Designing an antibody Fv against a Thermoprotei RNA-binding protein

The target is an RNA-binding protein from Thermoprotei, possibly a single domain: MISLGKNEIRIGKAGLSKEVAEEIKRRLEEEGEVMVRINKNLIALGEDRKEIAKKAAELVSAELVEVRGFTFILRKSKGGEAAH

The starting Fv, with heavy chain (HC) and light chain (LC) each numbered sequentially: VH: DVQLQESGPSLVKPSQTLSLTCSVTGDSVSEGNWSWIRKFPGNRLEYMGYVFYNGKAAYNPSLKSRISITRDTSKNQYYLDLNSVTTEDTATYYCANLDNGYWGQGTLVTVSA VL: DIVLTQSPATLSVTPGNSVSLSCRASQSIEDNLHWYQQKSHESPRLLIKYASTLQSGIPSRFRGRGRGTRFRLSINSVETEDFGMYFCQQDDNVFDTFGGGTKLEIK

Folding the sequences together gives this model.
Amino acid sequence: MISLGKNEIRIGKAGLSKEVAEEIKRRLEEEGEVMVRINKNLIALGEDRKEIAKKAAELVSAELVEVRGFTFILRKSKGGEAAH
Amino acid sequence: DVQLQESGPSLVKPSQTLSLTCSVTGDSVSEGNWSWIRKFPGNRLEYMGYVFYNGKAAYNPSLKSRISITRDTSKNQYYLDLNSVTTEDTATYYCANLDNGYWGQGTLVTVSA
Amino acid sequence: DIVLTQSPATLSVTPGNSVSLSCRASQSIEDNLHWYQQKSHESPRLLIKYASTLQSGIPSRFRGRGRGTRFRLSINSVETEDFGMYFCQQDDNVFDTFGGGTKLEIK
């Protein structure tokens, strides 16, 4: 089951800050999977949705499951590094 | 702990350029979103603009040709330049990282002949 | 430009009573509405992110709600340290804006 809107972690104009990364890591430990939303204002500044999603997966050592619109899903890697 | 500290002149003459520095400790200005906000007499806040982690800046349209926000990542500082000031630019100026709720203490700048 | 209209401009309350502050946006900003407190001679302090997310260190008597164009900040059982200015701020588009503020003062 994927998270609904109010359980999303947000990436705003600050980008992939250390605070956001720590929140993602905590959520992955607790729930195994997290939905992340990229705010429109960040994309308007020239960032690429797929590149942000890839960077997030690498930064927290998680599997990037899906990129859809302005959201992506990260899943806790099993038994080792599996981020792509 | 993240700390932001404004520095610069407290008095500027009309038509001059107001230049302020924000010194940041505990976080890097090369990451995140770094803003300048001012509070006018009467407690009205105005968002002036910001510089992003990618070096791009965005400005309040009401200030657009007068304002410049830049950074120096080696000094971990970012800057406000506001050209052609008038007495209406008298305000307390804050540097801030709004996404995380970090603000400097503010510096009062008076524009007076 | 997204205009945030706060009401009332001034709210007088006896400590111990509860209050609700309003912020209305000129267009939908989803939940991209944040609340700040500013006491005299202090910097603004972030209370609530994304309409309803209470920030670390903020007392649980503060509660935010709303989505779209209508938002409220509630303070249950106001304490003397709560008096001051309250601002809403939006970051739905590239450029942020602030509301005009509500002054919370002792009755």

All structures here are modelled, and their effects on binding are computed rather than measured.

What does LC D92E, in CDR-L3, do to the starting design?

Prediction: The modelled interaction stays about the same. Aspartate only grazes the target's K40 and N41, whereas the longer glutamate forms a salt bridge with K40. That brings no clear benefit, so the starting sequence remains the working design.

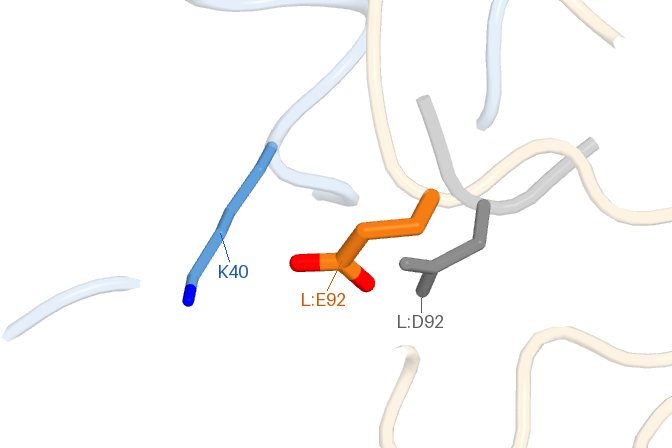
LC D92E beside target K40, with the old side chain gray, the new one orange and target residues blue. These views use one predicted model apiece and draw its polar contacts as dashes; a bond that most other predictions lack is treated as absent in the text.

How does a candidate with HC N33Y, HC Y53N and LC V94W fare?

Prediction: The modelled interaction gets weaker, and no reliable pose emerges. In the working design, HC N33 rests against target K13, while HC Y53 covers target A14, G15, L42 and E47, hydrogen-bonding to the last. LC V94 brushes target N41 and A44. Losing one ring or accommodating two new ones could be responsible.

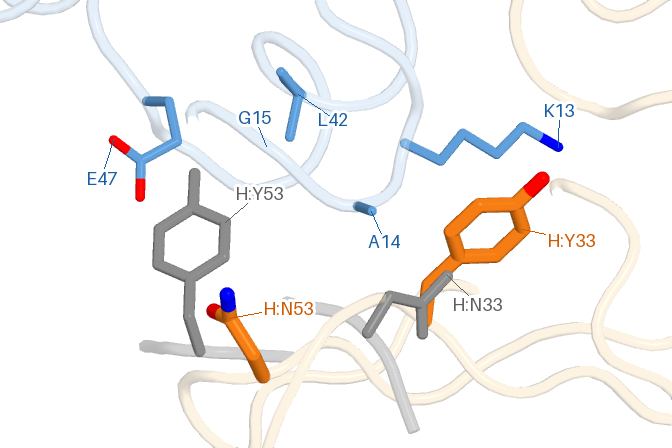
HC Y53N and N33Y with target K13, A14, G15, L42 and E47.

What happens with LC D96E, in CDR-L3?

Prediction: This weakens the modelled interaction and leaves the pose uncertain. The aspartate forms a salt bridge with target K13. Glutamate keeps the charge but adds a methylene, which suggests that this pairing depends on reach as well as charge.

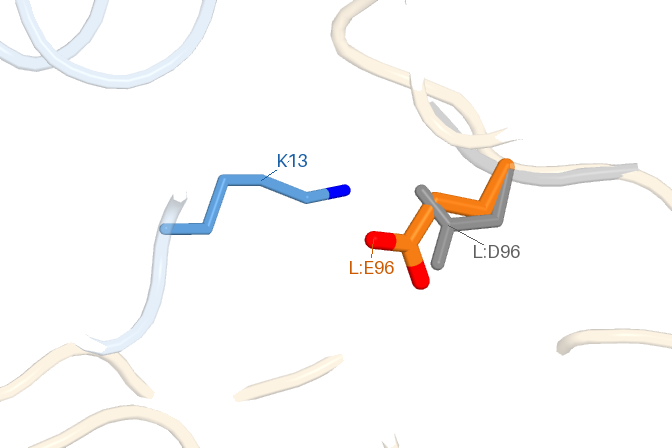
LC D96E near target K13, with the candidate overlaid on the earlier pose.

What about HC G26L, HC Y53K and LC D31P together?

Prediction: The interaction is modelled as weaker, with no dependable placement. HC G26 has no lasting target contact, but the other mutations remove the HC Y53 ring and the LC D31 charge that pairs with target R10. Either loss might matter, as might restricting the loops' backbones.

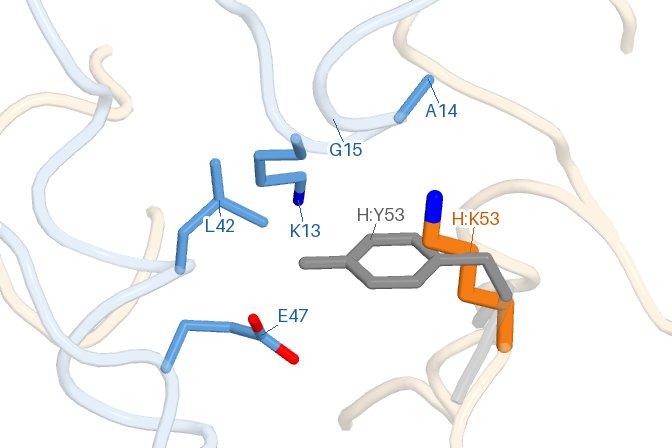
HC Y53K with target K13, A14, G15, L42 and E47.

How do HC N33E, LC N32Q and LC F95Q affect the interface?

Prediction: The modelled interaction weakens, and the binding position is unclear. HC N33 originally lies against target K13, LC N32 skims target R10 and N39, and LC F95 has no consistent target contact. Glutamate might seem a natural partner for lysine, but its individual effect cannot be separated here.

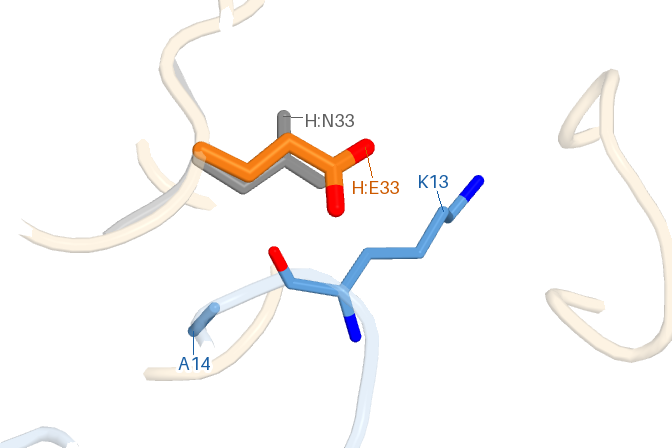
HC N33E near target K13 and A14, with the candidate overlaid on the earlier pose.

What follows from HC D27H, in CDR-H1?

Prediction: The modelled interaction gets much stronger. Aspartate places a negative charge near E19 on a target helix. Histidine instead hydrogen-bonds to E19 and lies against target K18, while HC E31 gains a hydrogen bond to the K18 backbone. Exchanging repulsion for a hydrogen bond probably explains the gain. This becomes the working design.

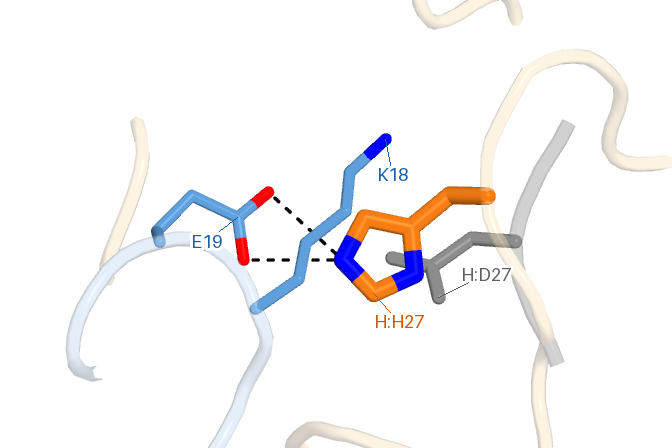
HC D27H with target K18 and E19.

What does HC S28P do next door?

Prediction: A much weaker modelled interaction results. Neither serine nor proline steadily contacts the target, but the backbone hydrogen bond between HC G32 and target A14 disappears. Proline may force CDR-H1 into a less suitable shape.

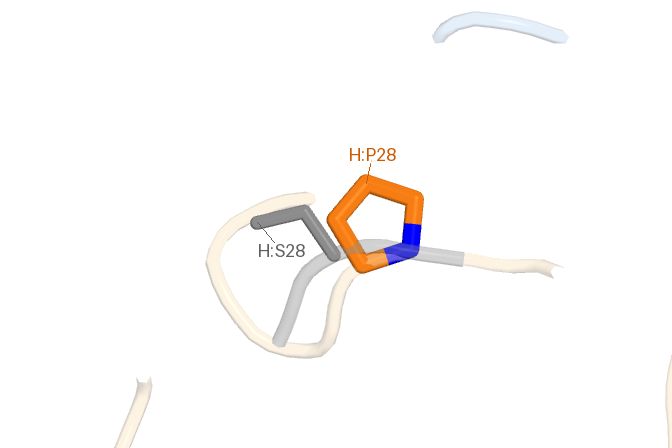
HC S28P, with no target residue close enough to draw.

How does the combination of HC F52R, LC N32M and LC Y50F compare?

Prediction: There is little change in the modelled interaction. Arginine retains phenylalanine's packing against target K13 and L45 and adds a salt bridge to target E47. Methionine settles against target N39, and LC D91 gains a salt bridge to K13. However, LC F50 lacks the hydroxyl that bonded to N39, HC Y53 loses some packing, and HC G32 loses its bond to target A14. Gains and losses seem to cancel, and the working design stands.

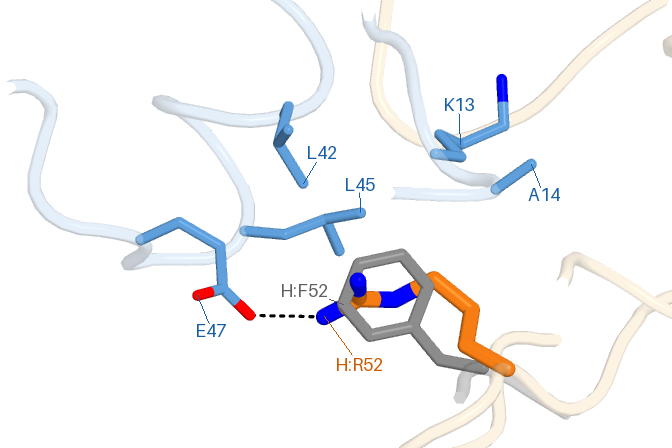
HC F52R with target K13, A14, L42, L45 and E47.

What comes of HC G26Y, Y53D and D99N?

Prediction: The modelled interaction becomes far weaker, without a trustworthy pose. In the working design, HC G26 and D99 hydrogen-bond to target K18 and the target A14 backbone, respectively. Replacing HC Y53 also puts an acid where tyrosine bonded to target E47. Repulsion is plausible, although any of the three mutations could contribute.

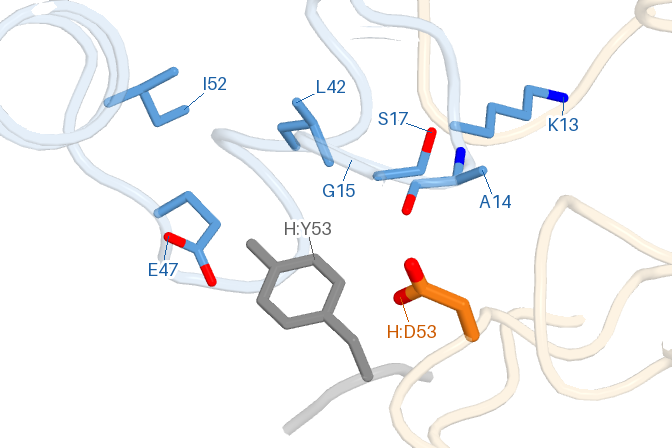
HC Y53D with target K13, A14, G15, S17, L42, E47 and I52.

What is the effect of HC F52N, in CDR-H2?

Prediction: It strengthens the modelled interaction and is carried forward. Phenylalanine's packing against target K13 and L45 gives way to a hydrogen bond from asparagine to the K13 backbone. A small polar side chain seems to suit this target loop, where backbone groups are available as partners.

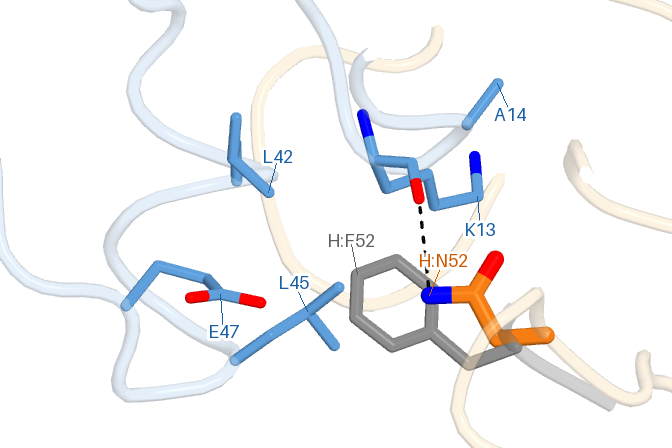
HC F52N with target K13, A14, L42, L45 and E47.

How does a candidate carrying HC E31Q, LC D92E and LC F95P perform?

Prediction: The modelled interaction gets stronger, and all three mutations join the working design. HC Q31 lies against target S17 and K18, without glutamate's bond to the K18 backbone. LC position 92 already forms a salt bridge with target K40, and glutamate adds packing. LC position 95 still makes no steady contact.

The pose shifts: HC G32 bonds to the target L16 backbone and HC N33 to the target K13 and A14 backbone, while HC N52 loses its K13 bond. This reseating may explain the gain, which cannot be assigned to one mutation.

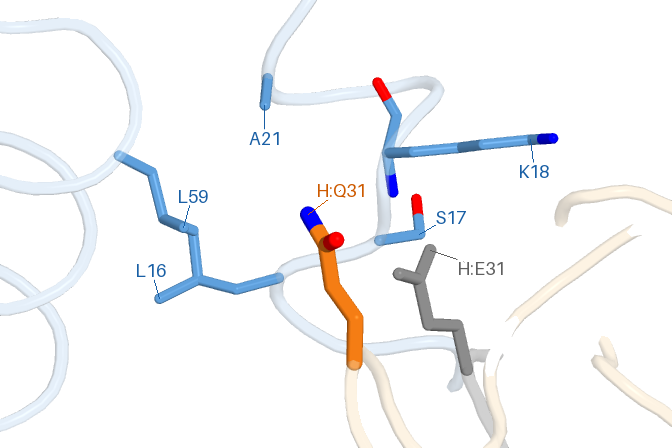
HC E31Q with target L16, S17, K18, A21 and L59.

What happens with HC N97D, in CDR-H3?

Prediction: The modelled interaction weakens sharply. Both side chains only just reach target A14, yet the pose moves, and HC G32 and N33 lose their backbone bonds to target L16 and A14. Some other contacts return. Direct contacts explain little, but a negative charge may be poorly accommodated here.

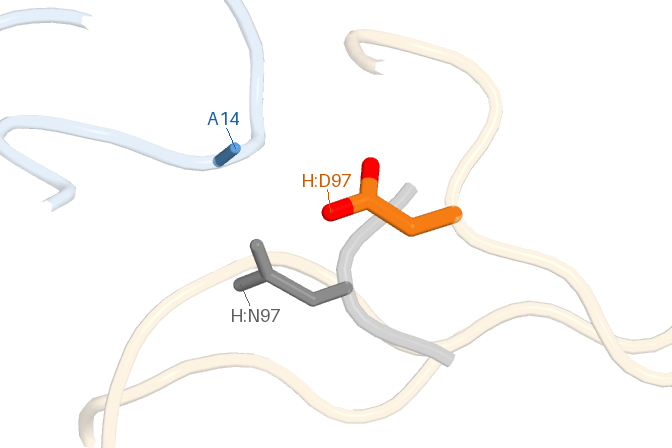
HC N97D beside target A14.

What does LC N93S change in CDR-L3?

Prediction: The modelled interaction is essentially unchanged, so asparagine stays. Both residues hydrogen-bond to target N41 through their own backbone, which probably makes the side chain less important.

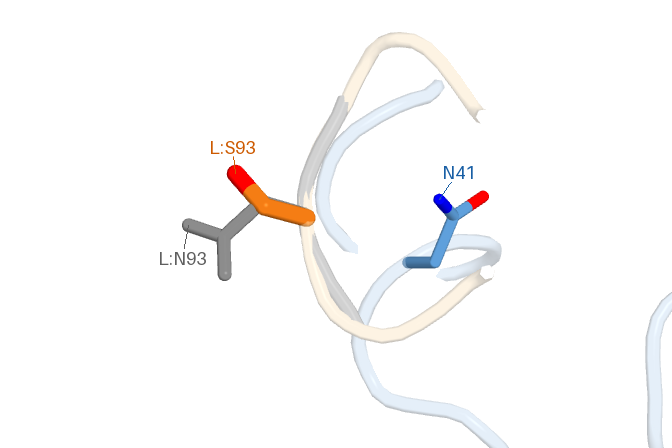
LC N93S beside target N41.

How does HC G32P play out in CDR-H1?

Prediction: The interaction is much weaker in the model. Proline presses against target G15, L16 and S17, but glycine's backbone hydrogen bond to L16 is gone, as is the HC G26 bond to target K18. Proline has no backbone NH and restricts the loop, costs that its packing apparently cannot repay.

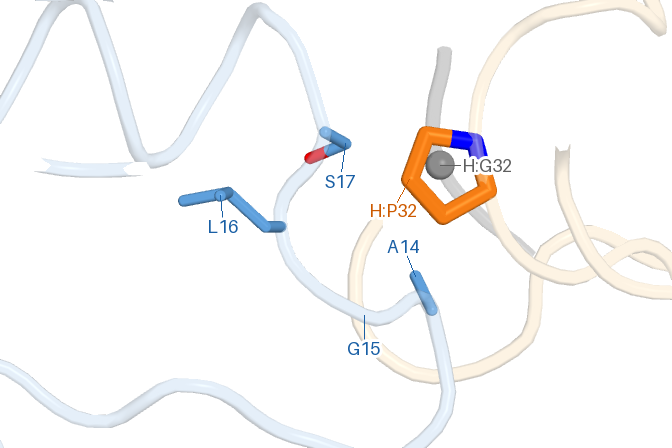
HC G32P with target A14, G15, L16 and S17.

What do HC H27Q, K56R and N97Q do together?

Prediction: They give a stronger modelled interaction and enter the working design. HC Q27 preserves histidine's contacts with target K18 and E19. HC R56 forms a salt bridge with target E51, where lysine had no steady partner, and HC Q97 packs against target A14, which asparagine only brushed. HC Q31 and D99 add bonds to the target backbone, although a few other contacts lapse. Longer reach may help, but no mutation is isolated.

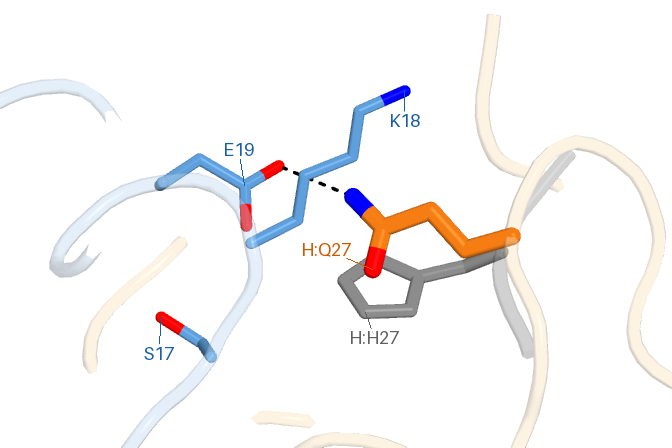
HC H27Q with target S17, K18 and E19.

What results from HC Y50E, Y59S and N100E?

Prediction: The modelled interaction gets far weaker. HC E50 gains a salt bridge with target K13 but gives up tyrosine's contacts with target L42 and E47. HC S59 loses a glancing contact with target L45. HC E100 replaces asparagine's hydrogen bonds to target S17 and E19 with a like charge near E19. The pose shifts, and HC Q27 loses its contacts. Repulsion from E19 is a plausible contributor.

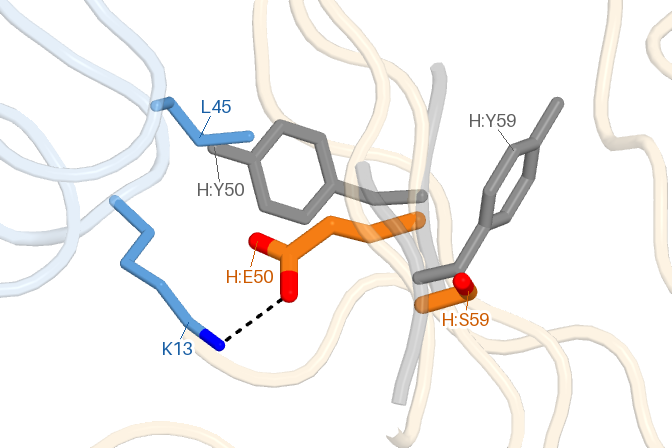
HC Y50E and Y59S near target K13 and L45, with the previous binder overlaid on the new pose.

The best design carries HC D27Q, E31Q, F52N, K56R and N97Q, plus LC D92E and F95P. Its modelled interaction is much stronger than the starting one, and its interface is confidently predicted.

Its sequence is: VH: DVQLQESGPSLVKPSQTLSLTCSVTGQSVSQGNWSWIRKFPGNRLEYMGYVNYNGRAAYNPSLKSRISITRDTSKNQYYLDLNSVTTEDTATYYCAQLDNGYWGQGTLVTVSA VL: DIVLTQSPATLSVTPGNSVSLSCRASQSIEDNLHWYQQKSHESPRLLIKYASTLQSGIPSRFRGRGRGTRFRLSINSVETEDFGMYFCQQDENVPDTFGGGTKLEIK

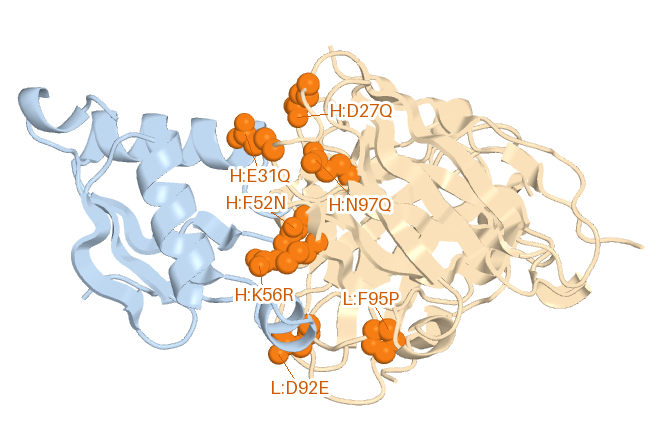
The final complex, with the target pale blue, the binder pale orange and mutated side chains as orange spheres.

The predictions favor hydrogen bonds to the target backbone from G12 to S17, supplied by HC Q31, N33 and D99, with neutral HC Q97 against target A14. Target E19 is best met by uncharged hydrogen-bonding side chains, as at HC Q27, N100 and Y102. Target E47 pairs with the HC Y50 hydroxyl and the small amide of HC N52, while HC Y53 packs against target K55.

Charge pairs complete the modelled interface: the short LC D96 with target K13, LC D31 with target R10, LC E92 with target K40, and HC R56 with target E51. An extra salt bridge alone does not guarantee a gain. The predictions disfavor acids near target E19 or at HC 97, proline at HC 28 or 32, and lengthening LC D96. Replacing HC Y50 or Y53 also looks risky, although it was tried only alongside other mutations.